# Mutations in a nanobody designed against a HicA family toxin

Target sequence: MAAVTPAAAIDRARALLVAEGFVEVGQGTRGESFYFSLPGAEGQLRVANHPRTPRQRLKHPEVVASLVVAEPLSEAALRGRLSATLRDFRARRGQPTMAIKPPRQL

Starting nanobody: QVQLQESGGGLVQAGGSLRLSCAASGRISSNFLMGWFRQAPGKEREFVAAIALSNGSTNYADSVKGRFTISRDNAKNTVYLQMNSLKPEDTAVYYCAATDPRLGRRGAGYWGQGTQVTVSS

In silico complex, binder last:
């Protein structure tokens, strides 16, 4: 499996997040960062080609997980990184509701 | 604080149709994202469909595209899921979910208690 550019990997990650129920709710001004919300969860997930600066983190406390793709990645590596980012997002989403059952691990 | 109440679940034959409703009350607004998730026994919860209340933009899981339609009635603060061409694999508890994406960590996620949909072959 060949590695793809950061931009192509980010486009793939955006599609995978949509398949998981995320809705893209914002972009950075240069089109290099993308922000996603999930109905029923608090916080946002960020996908970008660069890490946030401390100032950016201060301005956007709603971002609770970030996938950064700064170099070419294979599909397998991308999926692994995205899976880790999704675990971080779910771990930081706040208090569970009485109506939500935890995901099963298989 | 937002409360979500699902209704419209039940037993239906394969190939049939069913319409779910989710009535929202409390501090709901047109900024909210609302959606449906489902969980079958022994499986992880999965996304079904979402709608942005502000402009009606929709998004669907691949497994339901072309068969399910999400819609809104903002005057009633209600979201609907029209489910057509139902299959036994659509059998699950269906949960309504909501969030205000513009609030930071203070924008809590909300979930209903779920409604059972059973599709018999």
């Amino acid at each position: 499996m060949a590695a793809v550019t950061p931009a192509a990997a980010i486009d793939r990650a955006r599609a995978l997040l949509v398949a998981e129920g995320f809705v893209e709710v914002g972009q950075g001004t240069r089109g290099e960062s993308f922000y996603f919300s999930l109905p029923g969860a608090e916080g946002q997930l960020r996908v970008a080609n660069h890490p946030r600066t401390p100032r950016q983190r201060l301005k956007h406390p709603e971002v609770v997980a970030s996938l950064v793709v700064a170099e070419p990645l294979s599909e397998a590596a991308l999926r692994g990184r995205l899976s880790a980012t999704l675990r971080d997002f779910r771990a930081r989403r706040g208090q569970p509701t009485m109506a939500i059952k935890p995901p099963r691990q298989l | 604080q937002v409360q979500l109440q699902e209704s419209g679940g039940g037993l239906v034959q394969a190939g049939g149709s069913l319409r779910l409703s989710c009535a929202a009350s409390g501090r709901i607004s047109s900024n909210f994202l609302m959606g449906w998730f489902r969980q079958a026994p022994g499986k992880e919860r999965e996304f079904v469909a979402a709608i942005a209340l502000s402009n009606g933009s929709t998004n669907y899981a691949d497994s339901v595209k072309g068969r399910f339609t999400i819609s809104r009635d903002n005057a009633k603060n209600t979201v609907y899921l029209q489910m057509n061409s139902l299959k036994p694999e659509d059998t699950a508890v269906y949960y309504c979910a909501a969030t205000d994406p513009r609030l930071g960590r203070r924008g809590a996620g909300y979930w209903g208690q779920g409604t059972q949909v059973t599709v018999s072959s």

The target was a type II toxin-antitoxin system HicA family toxin from *Methylobacterium*, possibly a single domain of it. The site centred on the target's L38–E42 loop and neighbouring strands. In the starting design, nanobody L33 (CDR1) lay against target V23 and S37, framework F37 against target L38 and P39, and N59 (CDR2) against target V18, while CDR3 hydrogen-bonded to target G40, A41 and Q44.

All structures and outcomes here came from a prediction model, and real binding may differ. Both chains are numbered sequentially, without an antibody scheme, and residues belong to the nanobody unless marked as the target's. Each trial was built on, and compared with, the best design so far, called the reference.

## Trial 1: A98→Y and L103→R

With A98→Y and L103→R in CDR3, predicted affinity was higher. Y98 kept the alanine's main-chain hydrogen bond to target G40. L103 had made no steady contact, whereas the longer, polar R103 hydrogen-bonded to target H60. That bond plausibly helped, although the mutations were not separated and the pose shifted. Both were carried forward.

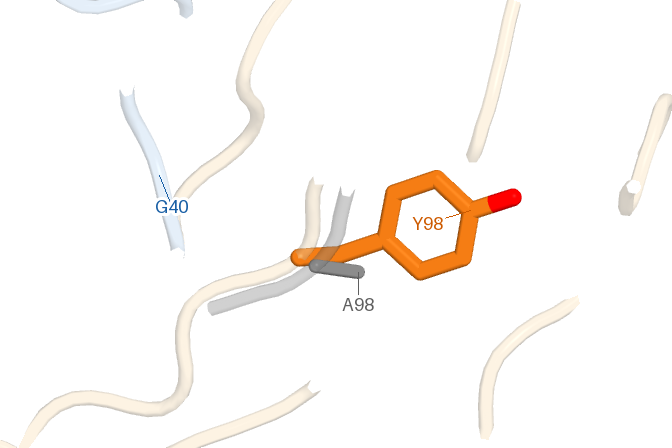
A98→Y beside target G40, with the old side chain gray, the new one orange and target residues blue. Throughout, dashed lines are the polar contacts of just the one model drawn; some don't hold up in repeat predictions, and the text doesn't count them.

## Trial 2: A97→P and R106→S

The CDR3 pair A97→P and R106→S made the nanobody much less likely to bind, by the model, and no reliable pose emerged. A97 had packed against target P39. R106 had formed a salt bridge with target E42, touched target E62 and hydrogen-bonded to the backbone of target R92. Serine lacks that reach and charge, and proline may have distorted the base of CDR3.

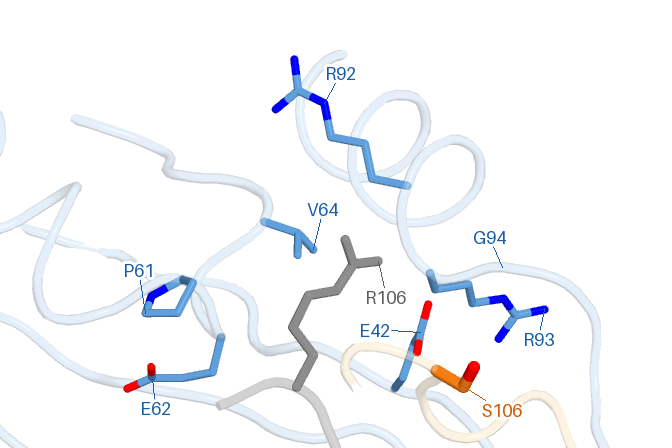
R106→S near target E42, E62 and R92, with the variant laid onto the earlier pose.

## Trial 3: A97→R, Y98→Q and T99→V

Predicted binding was far weaker after A97→R, Y98→Q and T99→V, and the model could not place the nanobody confidently. This CDR3 stretch had rested on target P39 and hydrogen-bonded to the backbone of target G40 and A41. Arginine may have suited the nonpolar proline ring poorly, and valine lacks threonine's hydroxyl, but no single cause was isolated.

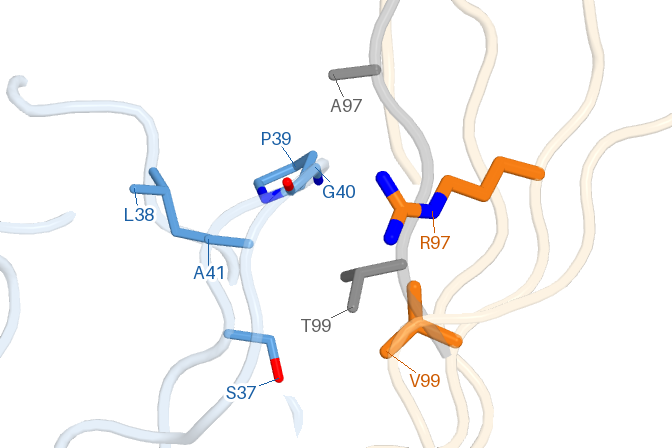
T99→V and A97→R beside target residues S37 to A41.

## Trial 4: L33→P, A50→G and R105→T

The variant combining L33→P (CDR1), A50→G (CDR2) and R105→T (CDR3) was expected to be a much weaker binder. Its pose was uncertain. L33 had covered target V23, S37 and P39, whereas A50 only grazed target V23 and P39, and R105 target P61 and E62. Losing the leucine's hydrophobic surface was one plausible cause.

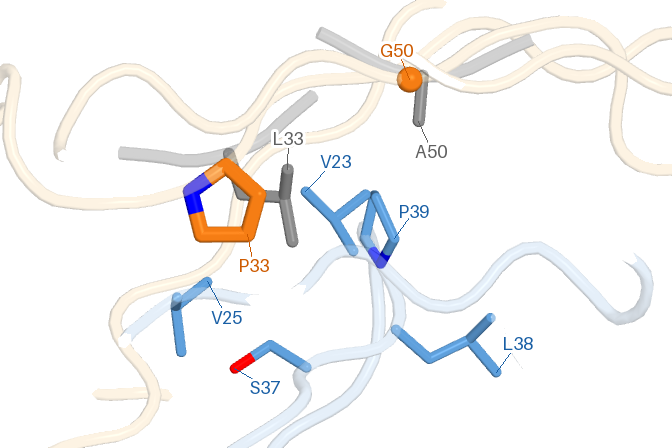
L33→P and A50→G near target V23, S37 and P39.

## Trial 5: Y98→A, G107→N and A108→H

Together, Y98→A, G107→N and A108→H in CDR3 were predicted to make the nanobody bind more tightly. The restored A98 still bonded to target G40, suggesting that the tyrosine ring was dispensable. Positions 107 and 108 had only brushed target E42. Now the amide of N107 hydrogen-bonded to target Q44, while H108 lightly touched target A41. R103 also settled against target Y35 and H60, and framework Y95 against target P103. This design became the reference.

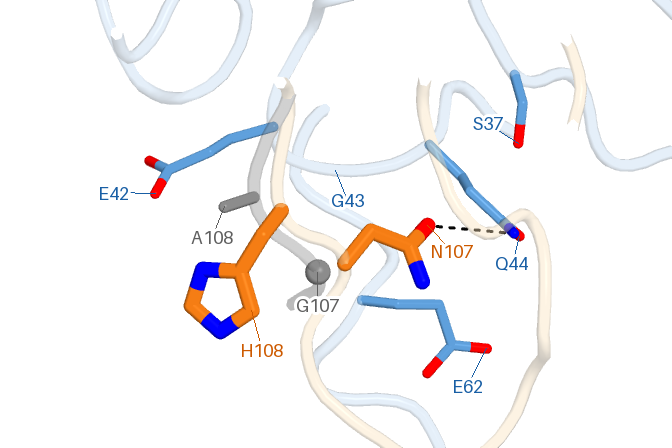
G107→N and A108→H near target E42, G43 and Q44.

## Trial 6: P101→V

The single CDR3 mutation P101→V gave a much higher predicted affinity. Like the proline, V101 packed against target V25 and made a backbone hydrogen bond to target Q44, so its own contacts did not explain the gain. Releasing proline's backbone constraint may have let the nanobody seat better: L33 gained target L38 and P39, and framework F47 exchanged target E20 for L38, although T99 lost target P39. V101 was carried forward.

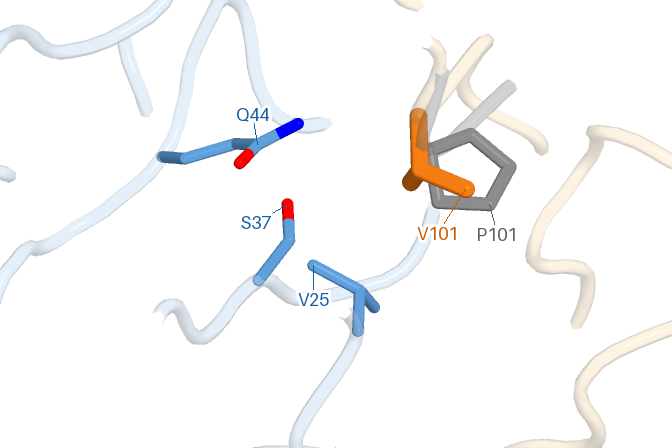
P101→V beside target V25, S37 and Q44.

## Trial 7: R103→L, N107→G and H108→S

After R103→L, N107→G and H108→S in CDR3, the design was expected to bind far more weakly. R103 had bonded to the backbone of target Q27, lain against target Y35 and H60, and formed a salt bridge with target E62. Leucine merely grazed that glutamate. G107 made a backbone bond to target E42 instead of the asparagine's bond to target Q44, and position 108 remained peripheral. The pose shifted, plausibly because the polar anchors were gone.

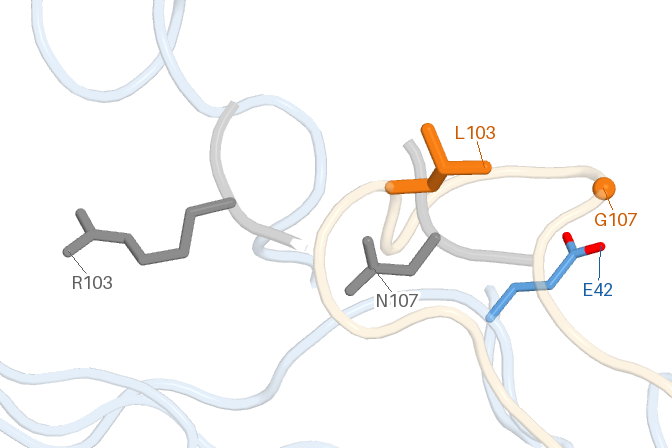
R103→L and N107→G with target E42, the old binder laid onto the new pose.

## Trial 8: N107→R and G109→P

Predicted affinity fell sharply with N107→R and G109→P in CDR3. R107 lost the bond to target Q44 and scarcely reached target E42. P109, lacking an amide hydrogen, packed along target G40–E42 instead of keeping glycine's backbone bond to target E42. In the shifted pose R106 and H108 engaged that glutamate, but apparently did not compensate, and L33 and F47 left target L38.

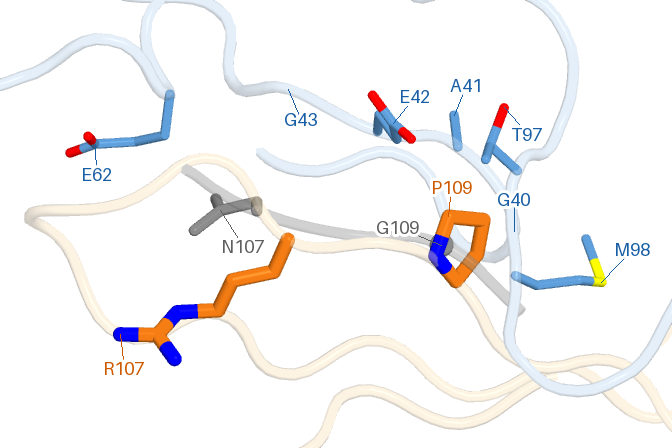
G109→P and N107→R near target G40, A41, E42 and E62.

## Trial 9: N59→V

On its own, N59→V in CDR2 left the nanobody far less likely to bind, by the model. The asparagine had hydrogen-bonded to the backbone of target V18, G21 and F22. Valine packed against target V18 and V23 but could not make those bonds, which probably left backbone groups without a partner. F47 also lost target L38.

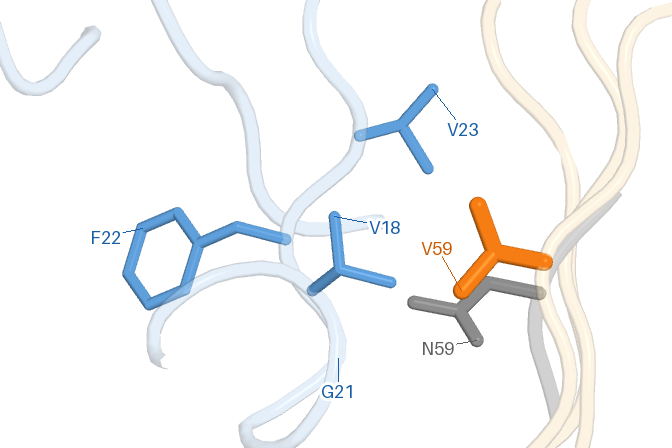
N59→V beside target V18, G21, F22 and V23.

## Trial 10: A97→L

A97→L, at the base of CDR3, left predicted binding about the same. Alanine had packed against target P39, whereas leucine only skimmed target G40 and I100. The pose shifted, with F47 gaining target P39 and L33 losing target S37 and L38. Gains and losses seemed to balance, and the reference kept A97.

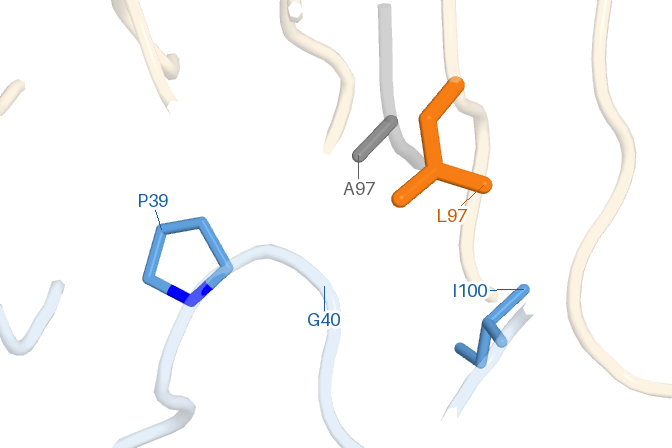
A97→L near target P39, G40 and I100.

## Trial 11: L33→I and R103→P

With L33→I in CDR1 and R103→P in CDR3, the design was expected to be a weaker binder. I33 retained the leucine's contacts with target V23 and S37–P39. Proline at 103 only brushed target E62, giving up the salt bridge and the contacts with target Q27, Y35 and H60. This pointed to the missing arginine, although neither mutation was tested alone.

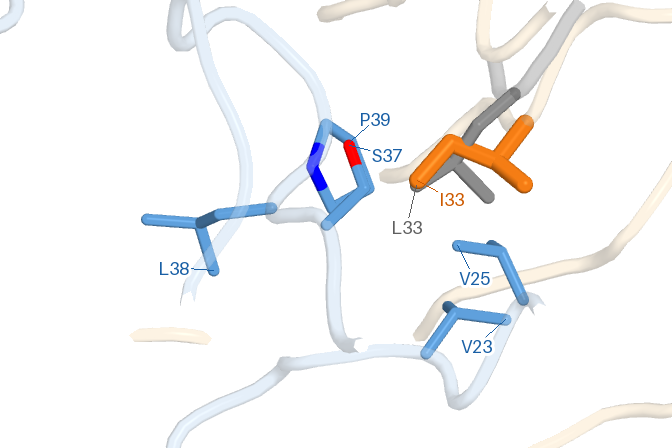
L33→I against target V23, S37, L38 and P39.

## Trial 12: N59→L

The CDR2 mutation N59→L was predicted to weaken binding greatly. Leucine packed against target V18 and G21 but made none of the asparagine's hydrogen bonds, and F47 again lost target L38. Since leucine is close to asparagine in size, the missing amide was the likely cause.

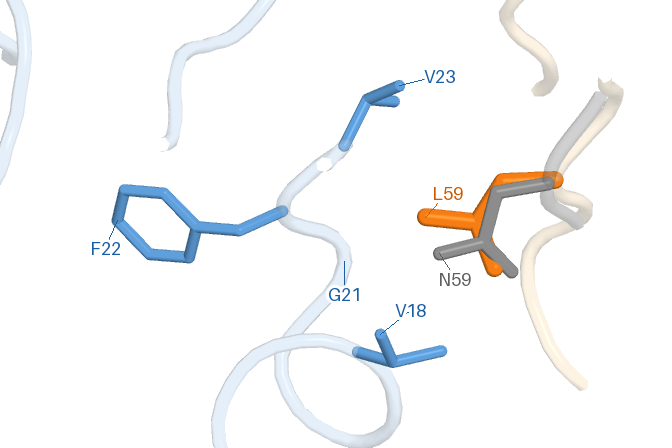
N59→L beside target V18, G21, F22 and V23.

## Trial 13: A98→L, G104→P and G109→N

The CDR3 mutations A98→L, G104→P and G109→N yielded a much lower predicted affinity. The original residues had bonded through their backbones to target G40, E62 and E42, respectively. In the shifted pose, L98 and N109 had no lasting contact, and P104 just touched target E42 and P61. The glycines may have permitted a loop shape that their replacements could not adopt.

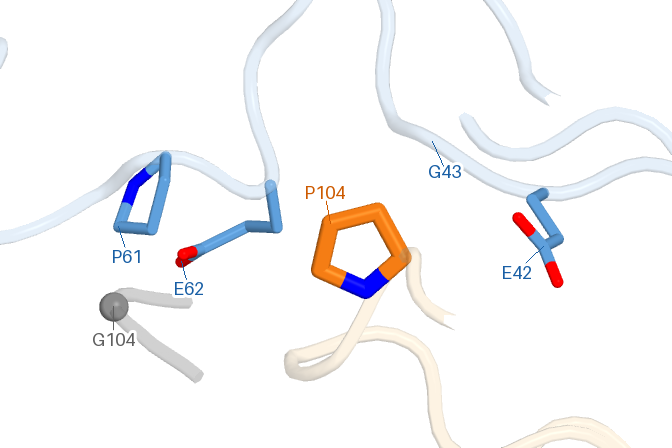
G104→P near target E42, P61 and E62, with the old binder laid onto the new pose.

## Trial 14: L33→V, T99→V and R106→V

Binding was predicted to be far weaker with L33→V (CDR1), T99→V and R106→V (CDR3), and no dependable pose was found. L33 had spanned target V23 and S37–P39, T99 had touched target G40 and bonded to the backbone of target A41, and R106 had rested on target P61. The valines removed reach, a hydroxyl and a charge, any of which could have mattered.

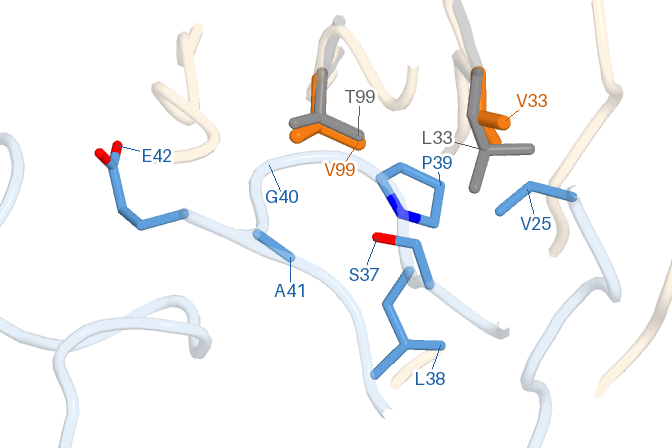
L33→V and T99→V near target residues S37 to A41, with the variant laid onto the earlier pose.

## Trial 15: A98→V and R106→F

A98→V and R106→F, both in CDR3, produced a design expected to bind much more weakly. V98 lost the main-chain bond to target G40. F106 lay against acidic target E42, a poor match for a nonpolar ring, whereas arginine had rested on target P61. The pose shifted, and L33 and F47 lost target L38. Bulk at 98 was an unlikely sole explanation, since tyrosine had kept the bond.

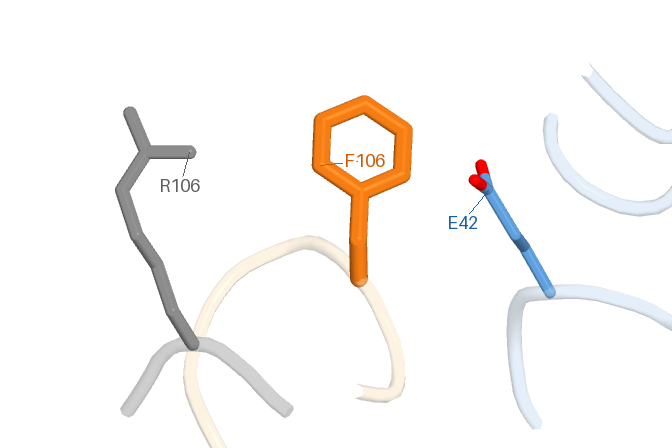
R106→F beside target E42, with the old binder laid onto the new pose.

## Trial 16: G35→R, N59→D and Y110→K

By the model, G35→R (CDR1), N59→D (CDR2) and Y110→K (CDR3) made binding much less likely, leaving the pose unresolved. G35 and Y110 had been only marginally in contact with target P39 and G40, respectively. Aspartate cannot donate hydrogen bonds to backbone carbonyls as asparagine can, and R35 may have crowded target P39. These effects were not separated.

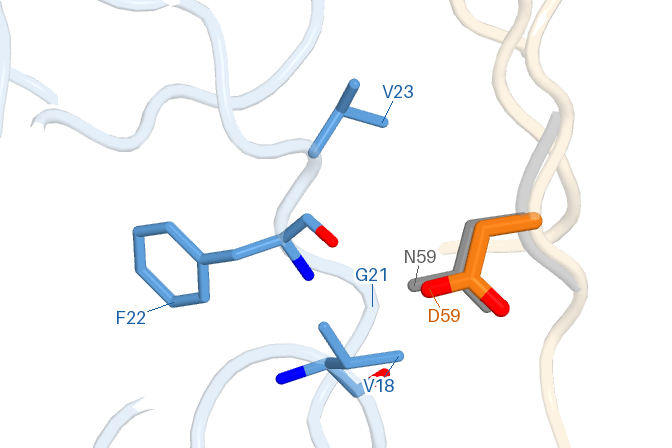
N59→D near target V18, G21 and F22, with the variant laid onto the earlier pose.

## The final design

The best design came from trial 6 and differed from the start by P101→V, L103→R, G107→N and A108→H. It was predicted to bind far more tightly than the start, with a confidently modelled interface.

Final sequence: QVQLQESGGGLVQAGGSLRLSCAASGRISSNFLMGWFRQAPGKEREFVAAIALSNGSTNYADSVKGRFTISRDNAKNTVYLQMNSLKPEDTAVYYCAATDVRRGRRNHGYWGQGTQVTVSS

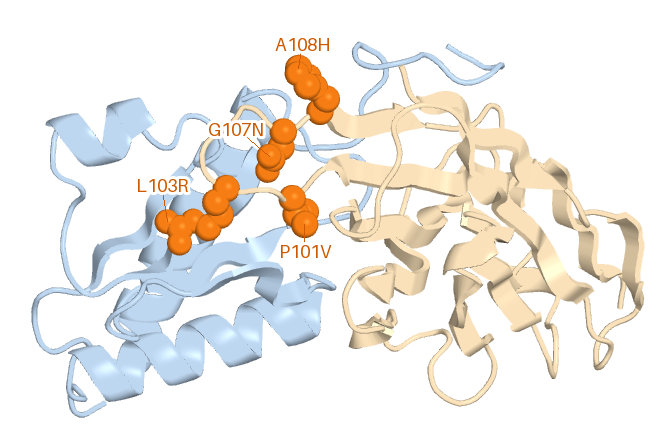
The final complex, with the target pale blue, the nanobody pale orange and side chains that differ from the start as orange spheres.

## What this target wants from a binder

The predictions favored nonpolar cover over target V23, V25, L38 and P39, supplied by L33, F37, F47, A50, A97 and V101. Valine was strongly preferred to proline at 101, while leucine at 97 brought no gain.

Around that patch, they favored specific polar partners: asparagine at 59 for the backbone of target V18, G21 and F22, arginine at 103 for target Q27, Y35, H60 and E62, and asparagine at 107 for target Q44. The evidence was firmest for N59, where mutations were tested alone. Combined mutations also supported keeping T99 and R106.

Finally, the predictions favored a CDR3 backbone able to bond to target G40 through A98, and to target E62 and E42 through G104 and G109. They argued against hydrophobic replacements for the polar anchors and against new prolines in CDR1 or CDR3, although those prolines were only tested alongside other mutations.